# Redesigning a minibinder for ribosome-binding factor A

The target is ribosome-binding factor A from Aeromonadales.

Target sequence: MPKSFGRNERVASAILREAADVLHHSVKDPRVKSATVTEVSVNSDLRDARIFVSFLTNDEQAVKEAMEGLNKAKGFIRSELASRLKLRYMPEIHFIFDSLLSESMKLDALIAKGLGPKE

Starting binder: MKSEEEEKEEIKEMILKIFRKALERGASRRRLERLIRLFRYKVRWLDREFVEELYRLMRELRQ

Backbone model:
Amino acid sequence: MPKSFGRNERVASAILREAADVLHHSVKDPRVKSATVTEVSVNSDLRDARIFVSFLTNDEQAVKEAMEGLNKAKGFIRSELASRLKLRYMPEIHFIFDSLLSESMKLDALIAKGLGPKE
Amino acid sequence: MKSEEEEKEEIKEMILKIFRKALERGASRRRLERLIRLFRYKVRWLDREFVEELYRLMRELRQ
């Protein structure tokens, strides 16, 4: 009855660590360097990795351009990850904008507003 | 004219929006379960039926 992380979760954790470093140190596009990797999920068949990213800016255009930069650099980033992780097969990577932080802040604001004047 | 009931409905609608967006973007089952726990922590008055609806949505989009 072993209770351990699955192989896809271990690969996701490894990608999380290495992708953060690759985006910060190996990619020269300043739009991409500002990305924060918030979560990685890997399919159970280990073929696809979803890399969730967020940015400090709330500007929709800036986010759109950053995501375009990430997608342009996808091949380079995948190659860097493959080199670092030494997996038998490197999953195809997919960058996904993680709006969860900004939506969570909107929820916090709604909760705070709902706790306003007691009348 | 915002009553307490209207404010609660706004909060539920925002929770649904956040949850549906995560589902549409392929969030893992583990991430979705963490989101539900976070919602229950932030919004203590969430009724069981609403929480069960979130689980139902997650189950329907088995990925």

All structures and outcomes below are computed predictions, and no affinity has been measured.

## Design 1: Ala22Asn

The first replacement is Ala22Asn, in the binder's first helix. The starting design has no reliably predicted placement on the target, so Ala22 has no contacts to report.

Predicted binding improves, and this design becomes the incumbent. Asn22 only grazes target Glu103. An amide can donate a hydrogen bond to a carboxylate, which alanine's methyl cannot, but so light a contact does not fully explain the gain.

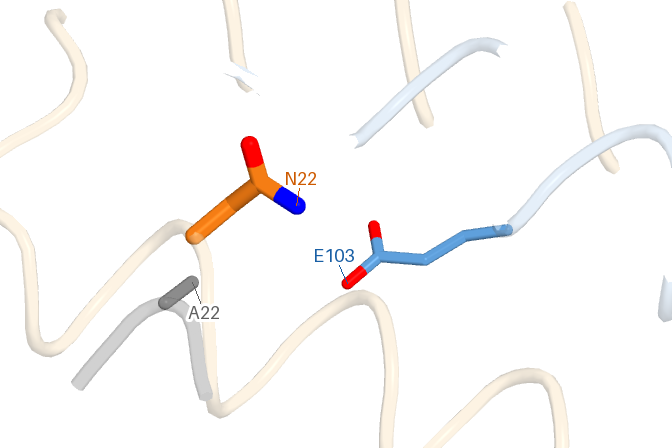
Ala22Asn beside target Glu103, with the old side chain in gray, the new one in orange and target residues in blue. These views use one predicted model apiece and draw its polar contacts as dashes; some don't hold up in repeat predictions, and the text doesn't count them.

## Design 2: Glu7Trp

Glu7, early in the first helix, rests against target Gly114 and is replaced with tryptophan.

The modelled interaction gets stronger, so Trp7 is kept. It packs against target Leu110, Lys113, Gly114 and Leu115, while binder Glu4 also reaches Leu115. Glycine leaves an opening on a helix surface, and the broad indole probably covers that opening and the surrounding aliphatic carbons better than glutamate does.

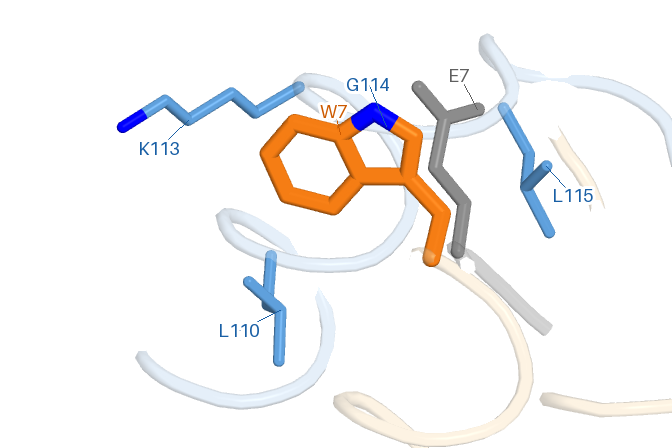
Glu7Trp with target Leu110, Lys113, Gly114 and Leu115.

## Design 3: Arg25Glu and Ala27Arg

Arg25, at the end of the first helix, lies against target Ile96 and hydrogen-bonds to the backbone of Phe97. Ala27, in the following loop, just brushes target Phe52.

Predicted affinity rises sharply with Arg25Glu and Ala27Arg, and both enter the incumbent. Glu25 packs against target Phe52 and Ile96. Arg27 lies on Phe52 and forms salt bridges with target Glu39 and Asp98. Binder Lys21 and the Gly26 backbone gain hydrogen bonds to target Ser99 and Ser41, respectively. Binder Arg31 loses its bridge to Asp98, and binder Lys42 leaves target Asp108. Arginine seems well suited to an aromatic ring flanked by acids, though the credit belongs to the pair.

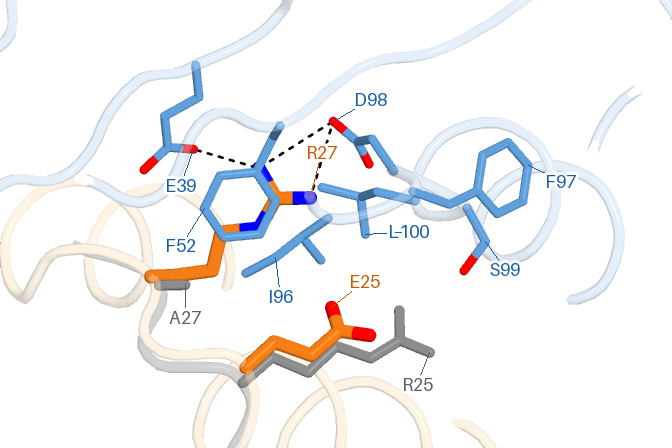
Arg25Glu and Ala27Arg with target Glu39, Phe52, Ile96 and Asp98.

## Design 4: Ile11Trp

Ile11, in the first helix, sits against target Leu110, Ile111 and Leu115. Here it becomes tryptophan.

This design is predicted to bind more weakly, and Ile11 stays. Trp11 touches the same target residues, but binder Trp45 loses contact with Leu115. The ring may fit this hydrophobic patch less neatly than isoleucine and disturb the packing around it.

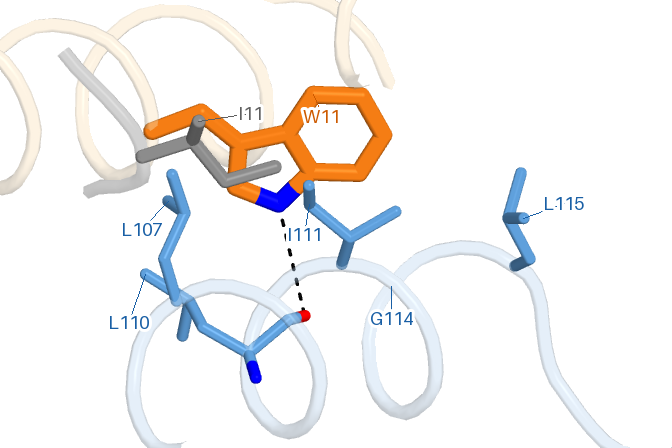
Ile11Trp among target Leu107, Leu110, Ile111, Gly114 and Leu115.

## Design 5: Arg27Trp and Leu35Ala

Arg27 bridges target Glu39 and Asp98 while resting on Phe52, and Leu35 in the second helix meets target Leu100. They become tryptophan and alanine, respectively.

The modelled interaction gets much weaker, so neither is kept. Trp27 lies against Phe52 and Asp98 but cannot form salt bridges, and Ala35 still touches Leu100. Binder Arg31 regains Asp98, with added packing from binder Phe39 and Lys42. However, binder Lys21 loses target Ser99, and binder Glu25 leaves Phe52 and Ile96. The missing charge is a likely cause, although shrinking Leu35 may contribute.

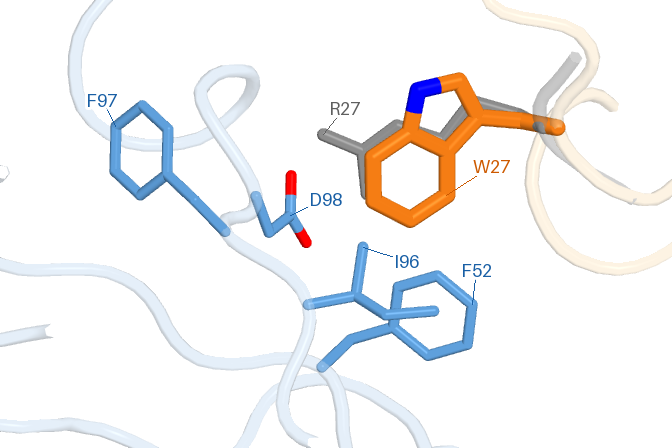
Arg27Trp near target Phe52, Ile96, Phe97 and Asp98, with the old binder laid onto the new pose.

## Design 6: Glu25Thr and Val43Ile

Glu25 contacts target Phe52 and Ile96, and Val43, in a loop after the second helix, contacts target Ile111. The replacements are Glu25Thr and Val43Ile.

Predicted binding is reduced, and the incumbent stands. Thr25 keeps its predecessor's packing and makes a backbone hydrogen bond to target Arg50. Ile43 reaches target Leu107 as well as Ile111. These contacts do not account for the decline.

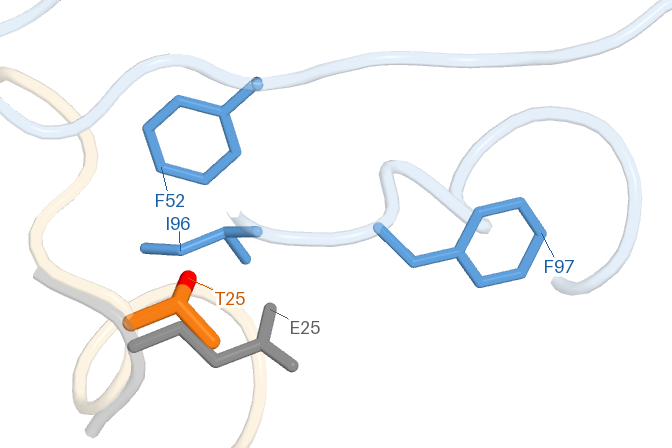
Glu25Thr beside target Phe52, Ile96 and Phe97.

## Design 7: Arg31Tyr and Leu35Met

Both positions lie in the second helix. Arg31 packs against target Glu39 and forms a salt bridge with it, while Leu35 rests on target Leu100. They change to tyrosine and methionine, respectively.

Predicted affinity falls steeply, and both are dropped. Tyr31 touches Glu39 and Leu100 without the charge pairing, and Met35 hardly reaches Leu100. Either the lost salt bridge or the looser hydrophobic contact could be responsible.

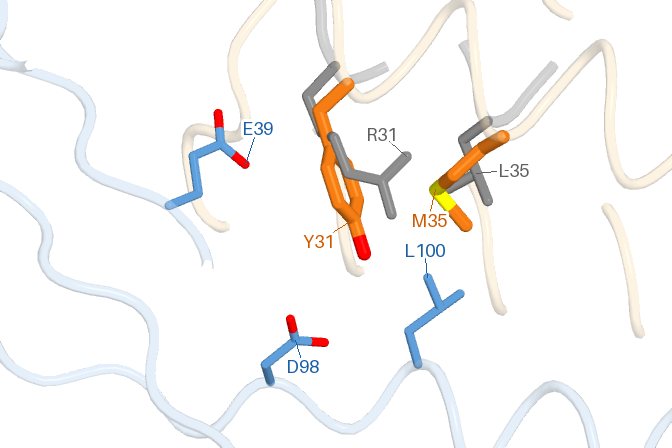
Arg31Tyr and Leu35Met with target Glu39, Asp98 and Leu100.

## Design 8: Glu10Arg and Ile18Val

In the first helix, Glu10 skims target Leu110 and Ile18 lies against target Glu103. This design combines Glu10Arg with Ile18Val.

It is predicted to bind far more weakly and is set aside. Arg10 packs against Leu110, and Val18 still meets Glu103. Binder Trp7 trades its packing on Leu110 and Lys113 for contact with target Ile111 and a hydrogen bond to the Leu110 backbone. Binder Ile11 loses target Leu115. The helix appears to settle differently, but this design alone cannot show which replacement moves it.

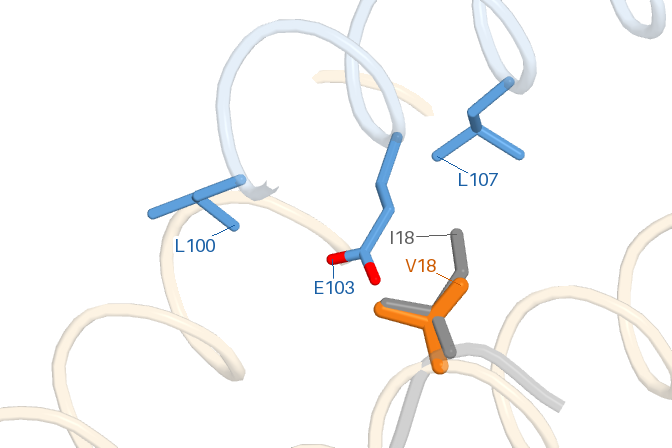
Ile18Val near target Leu100, Glu103 and Leu107.

## Design 9: Ile11Tyr and Val43Ala

Ile11 contacts target Leu110, Ile111 and Leu115, and Val43 shares Ile111 with it. They become tyrosine and alanine, respectively.

The result is a large loss of predicted affinity, leaving the incumbent in place. Tyr11 reaches target Leu107 in place of Leu115, and Ala43 has no lasting target contact. Binder Lys42 picks up Leu107, but binder Arg30 loses its salt bridge to target Glu9 and binder Leu35 leaves Leu100. A poorly fitting ring at position 11 would be consistent with Ile11Trp, though Ala43 is not ruled out.

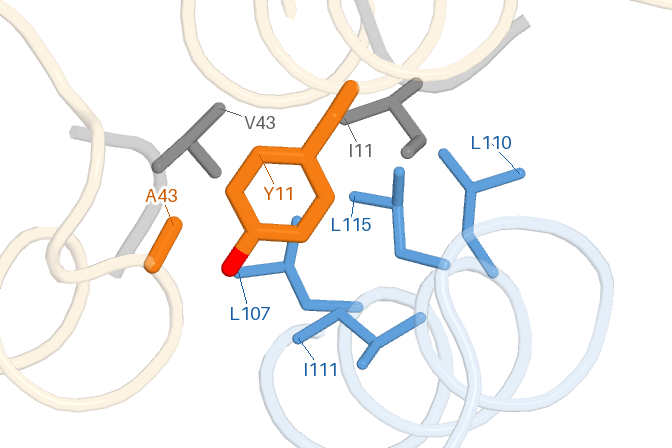
Ile11Tyr and Val43Ala with target Leu107, Leu110, Ile111 and Leu115.

## Design 10: Leu38Glu and Val43Ala

Leu38, in the second helix, makes no steady contact with the target, while Val43 touches target Ile111. The replacements are Leu38Glu and Val43Ala.

The pair is predicted to bind more tightly and becomes the new incumbent. Neither Glu38 nor Ala43 holds a target contact, so the interface offers no direct explanation. Since alanine is acceptable at position 43 here, Tyr11 becomes the likelier source of the loss in design 9.

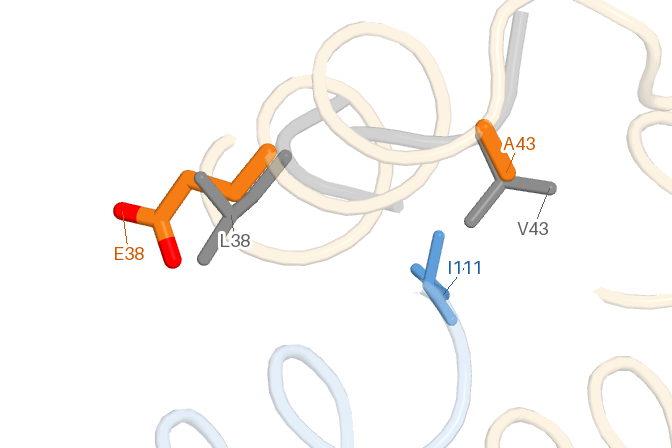
Leu38Glu and Val43Ala, shown with target Ile111.

## Design 11: Ile11Phe

Ile11, still against target Leu110, Ile111 and Leu115, is replaced with phenylalanine.

Predicted binding is greatly reduced, and isoleucine is retained. Like tyrosine, Phe11 exchanges Leu115 for target Leu107. Binder Glu4 and Lys8 also lose Leu115, and binder Trp7 loses target Lys113. New contacts from binder Met14 and Lys42 do not compensate. Phenylalanine is smaller than tryptophan and lacks tyrosine's hydroxyl, so shape seems a better explanation than bulk or polarity alone.

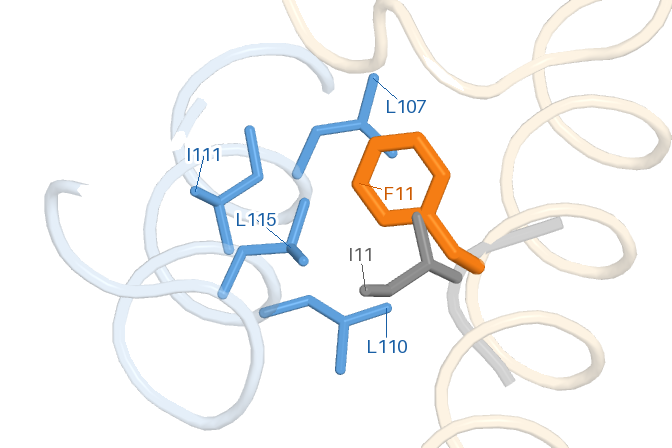
Ile11Phe against target Leu107, Leu110, Ile111 and Leu115.

## Design 12: Gln63Asn

Gln63, the binder's last residue, has no persistent target contact. It is shortened to asparagine.

Predicted binding is essentially unchanged, and the incumbent keeps Gln63. Asn63 merely brushes target Asn43, so a similar amide at this peripheral position probably has little to alter.

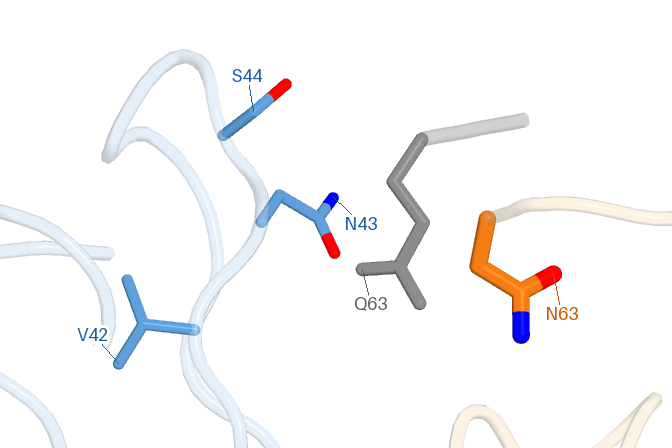
Gln63Asn near target Val42, Asn43 and Ser44.

## Design 13: Met14Ala and Leu61Ala

Met14, in the first helix, packs against target Leu107 and Leu110. Leu61, in the binder's tail, has no regular partner on the target. Both become alanine.

Predicted affinity holds about level, and neither is adopted. Ala14 makes only faint contact with those leucines, and Ala61 remains clear of the target. Met14 apparently contributes little despite its place in the interface, unless the replacements offset each other.

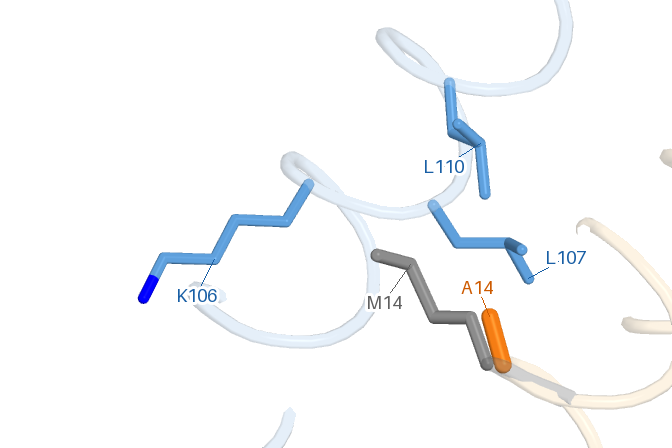
Met14Ala beside target Lys106, Leu107 and Leu110.

## Design 14: Glu10Trp and Asn22Arg

In the incumbent, Glu10 rests on target Leu110 and Asn22 hydrogen-bonds to target Glu103. They change to tryptophan and arginine, respectively.

The modelled interaction weakens markedly, so both are discarded. Trp10 finds no steady contact, while Arg22 forms a salt bridge with Glu103 and touches target Leu100. Binder Trp7 shifts from target Leu110 and Lys113 to Ile111, and binder Glu4 loses target Leu115. Either larger side chain might unseat the start of the helix, at a cost the new salt bridge does not cover.

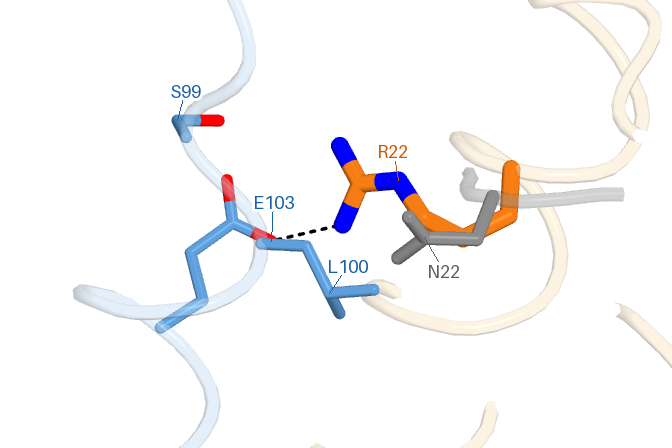
Asn22Arg with target Ser99, Leu100 and Glu103.

## Design 15: Ile11Leu and Asn22Tyr

Ile11 packs against target Leu110, Ile111 and Leu115, and Asn22 hydrogen-bonds to target Glu103. This design carries Ile11Leu and Asn22Tyr.

Predicted affinity drops a long way, and the incumbent is unchanged. Leu11 swaps Leu115 for target Leu107. Tyr22 gives up Glu103, hydrogen-bonding to target Asp98 and packing against Leu100. Binder Glu4 and Lys8 lose Leu115, and binder Trp7 moves off target Lys113 toward Ile111. The resemblance to Ile11Phe suggests that isoleucine's particular branching matters, but Tyr22 may share the blame.

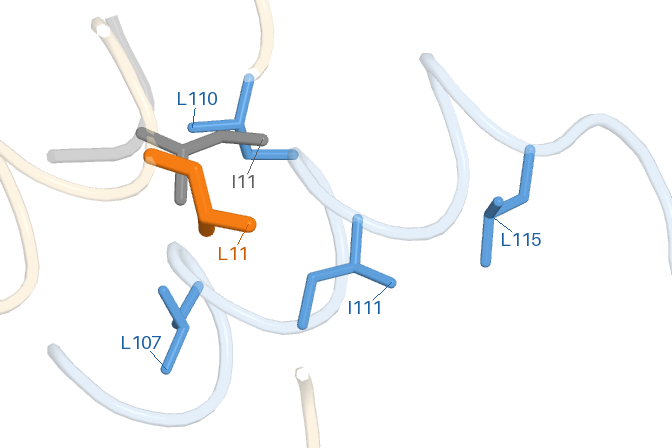
Ile11Leu with target Leu107, Leu110, Ile111 and Leu115.

## Design 16: Glu10Arg

Glu10, which lies against target Leu110, is replaced with arginine on its own.

The modelled interaction stays about the same, so Glu10 remains. Arg10 has only glancing contact with Leu110, and the sign of the charge seems unimportant here. This points to Ile18Val as the main problem in design 8, although that design came from an earlier incumbent.

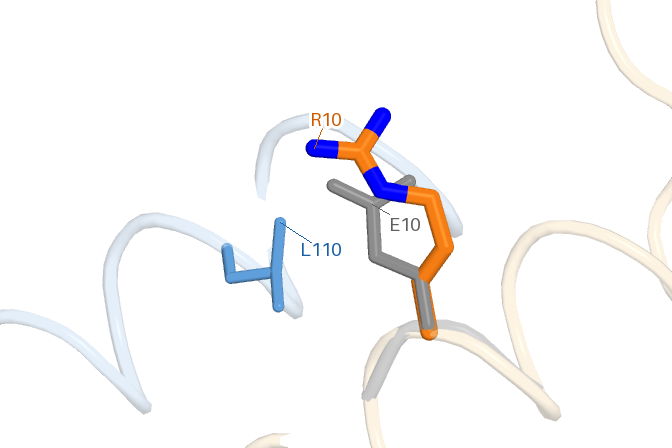
Glu10Arg beside target Leu110.

## What the predictions favor

The best overall is design 10, which carries Glu7Trp, Ala22Asn, Arg25Glu, Ala27Arg, Leu38Glu and Val43Ala. Its predicted binding is far stronger than that of the starting design, and its interface is modelled with confidence.

Final binder: MKSEEEWKEEIKEMILKIFRKNLEEGRSRRRLERLIREFRYKARWLDREFVEELYRLMRELRQ

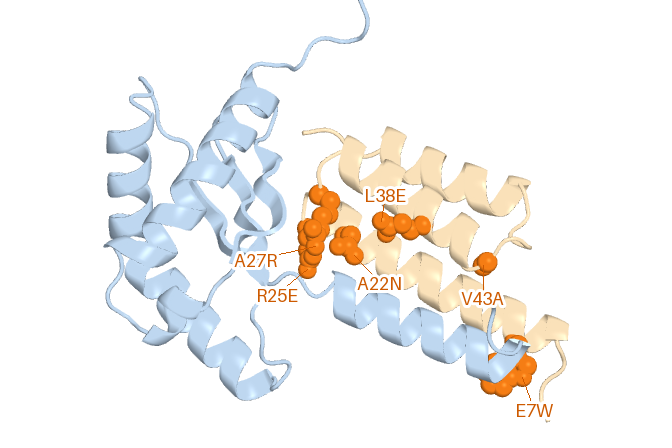
The final complex, with the target in pale blue, the binder in pale orange and side chains that differ from the start as orange spheres.

Along the target helix bearing Leu107, Leu110, Ile111 and Leu115, the predictions favor closely fitted hydrophobic side chains. Binder position 7 suits a broad tryptophan over target Gly114, and position 11 suits isoleucine. Aromatic rings at 11 are best avoided, and even leucine is suspect. Position 10 accepts either charge, and Met14 appears dispensable.

Around target Glu103, the predictions support keeping binder Ile18 and a compact hydrogen-bonding Asn22, alongside the salt bridge from binder Lys21. Valine at 18 and large residues at 22 appear only in designs with much weaker predicted binding, though always with another replacement.

At target Glu39, Phe52 and Asp98, the favored arrangement is binder Arg27 spanning the acids, Glu25 packing beside it and Arg31 nearby, with Leu35 covering target Leu100. Designs that trade either arginine for an aromatic ring while also altering Leu35 lose much predicted affinity. Throughout, the predictions favor preserving these charge pairs and the packing around target Leu115 over adding new contacts at their expense.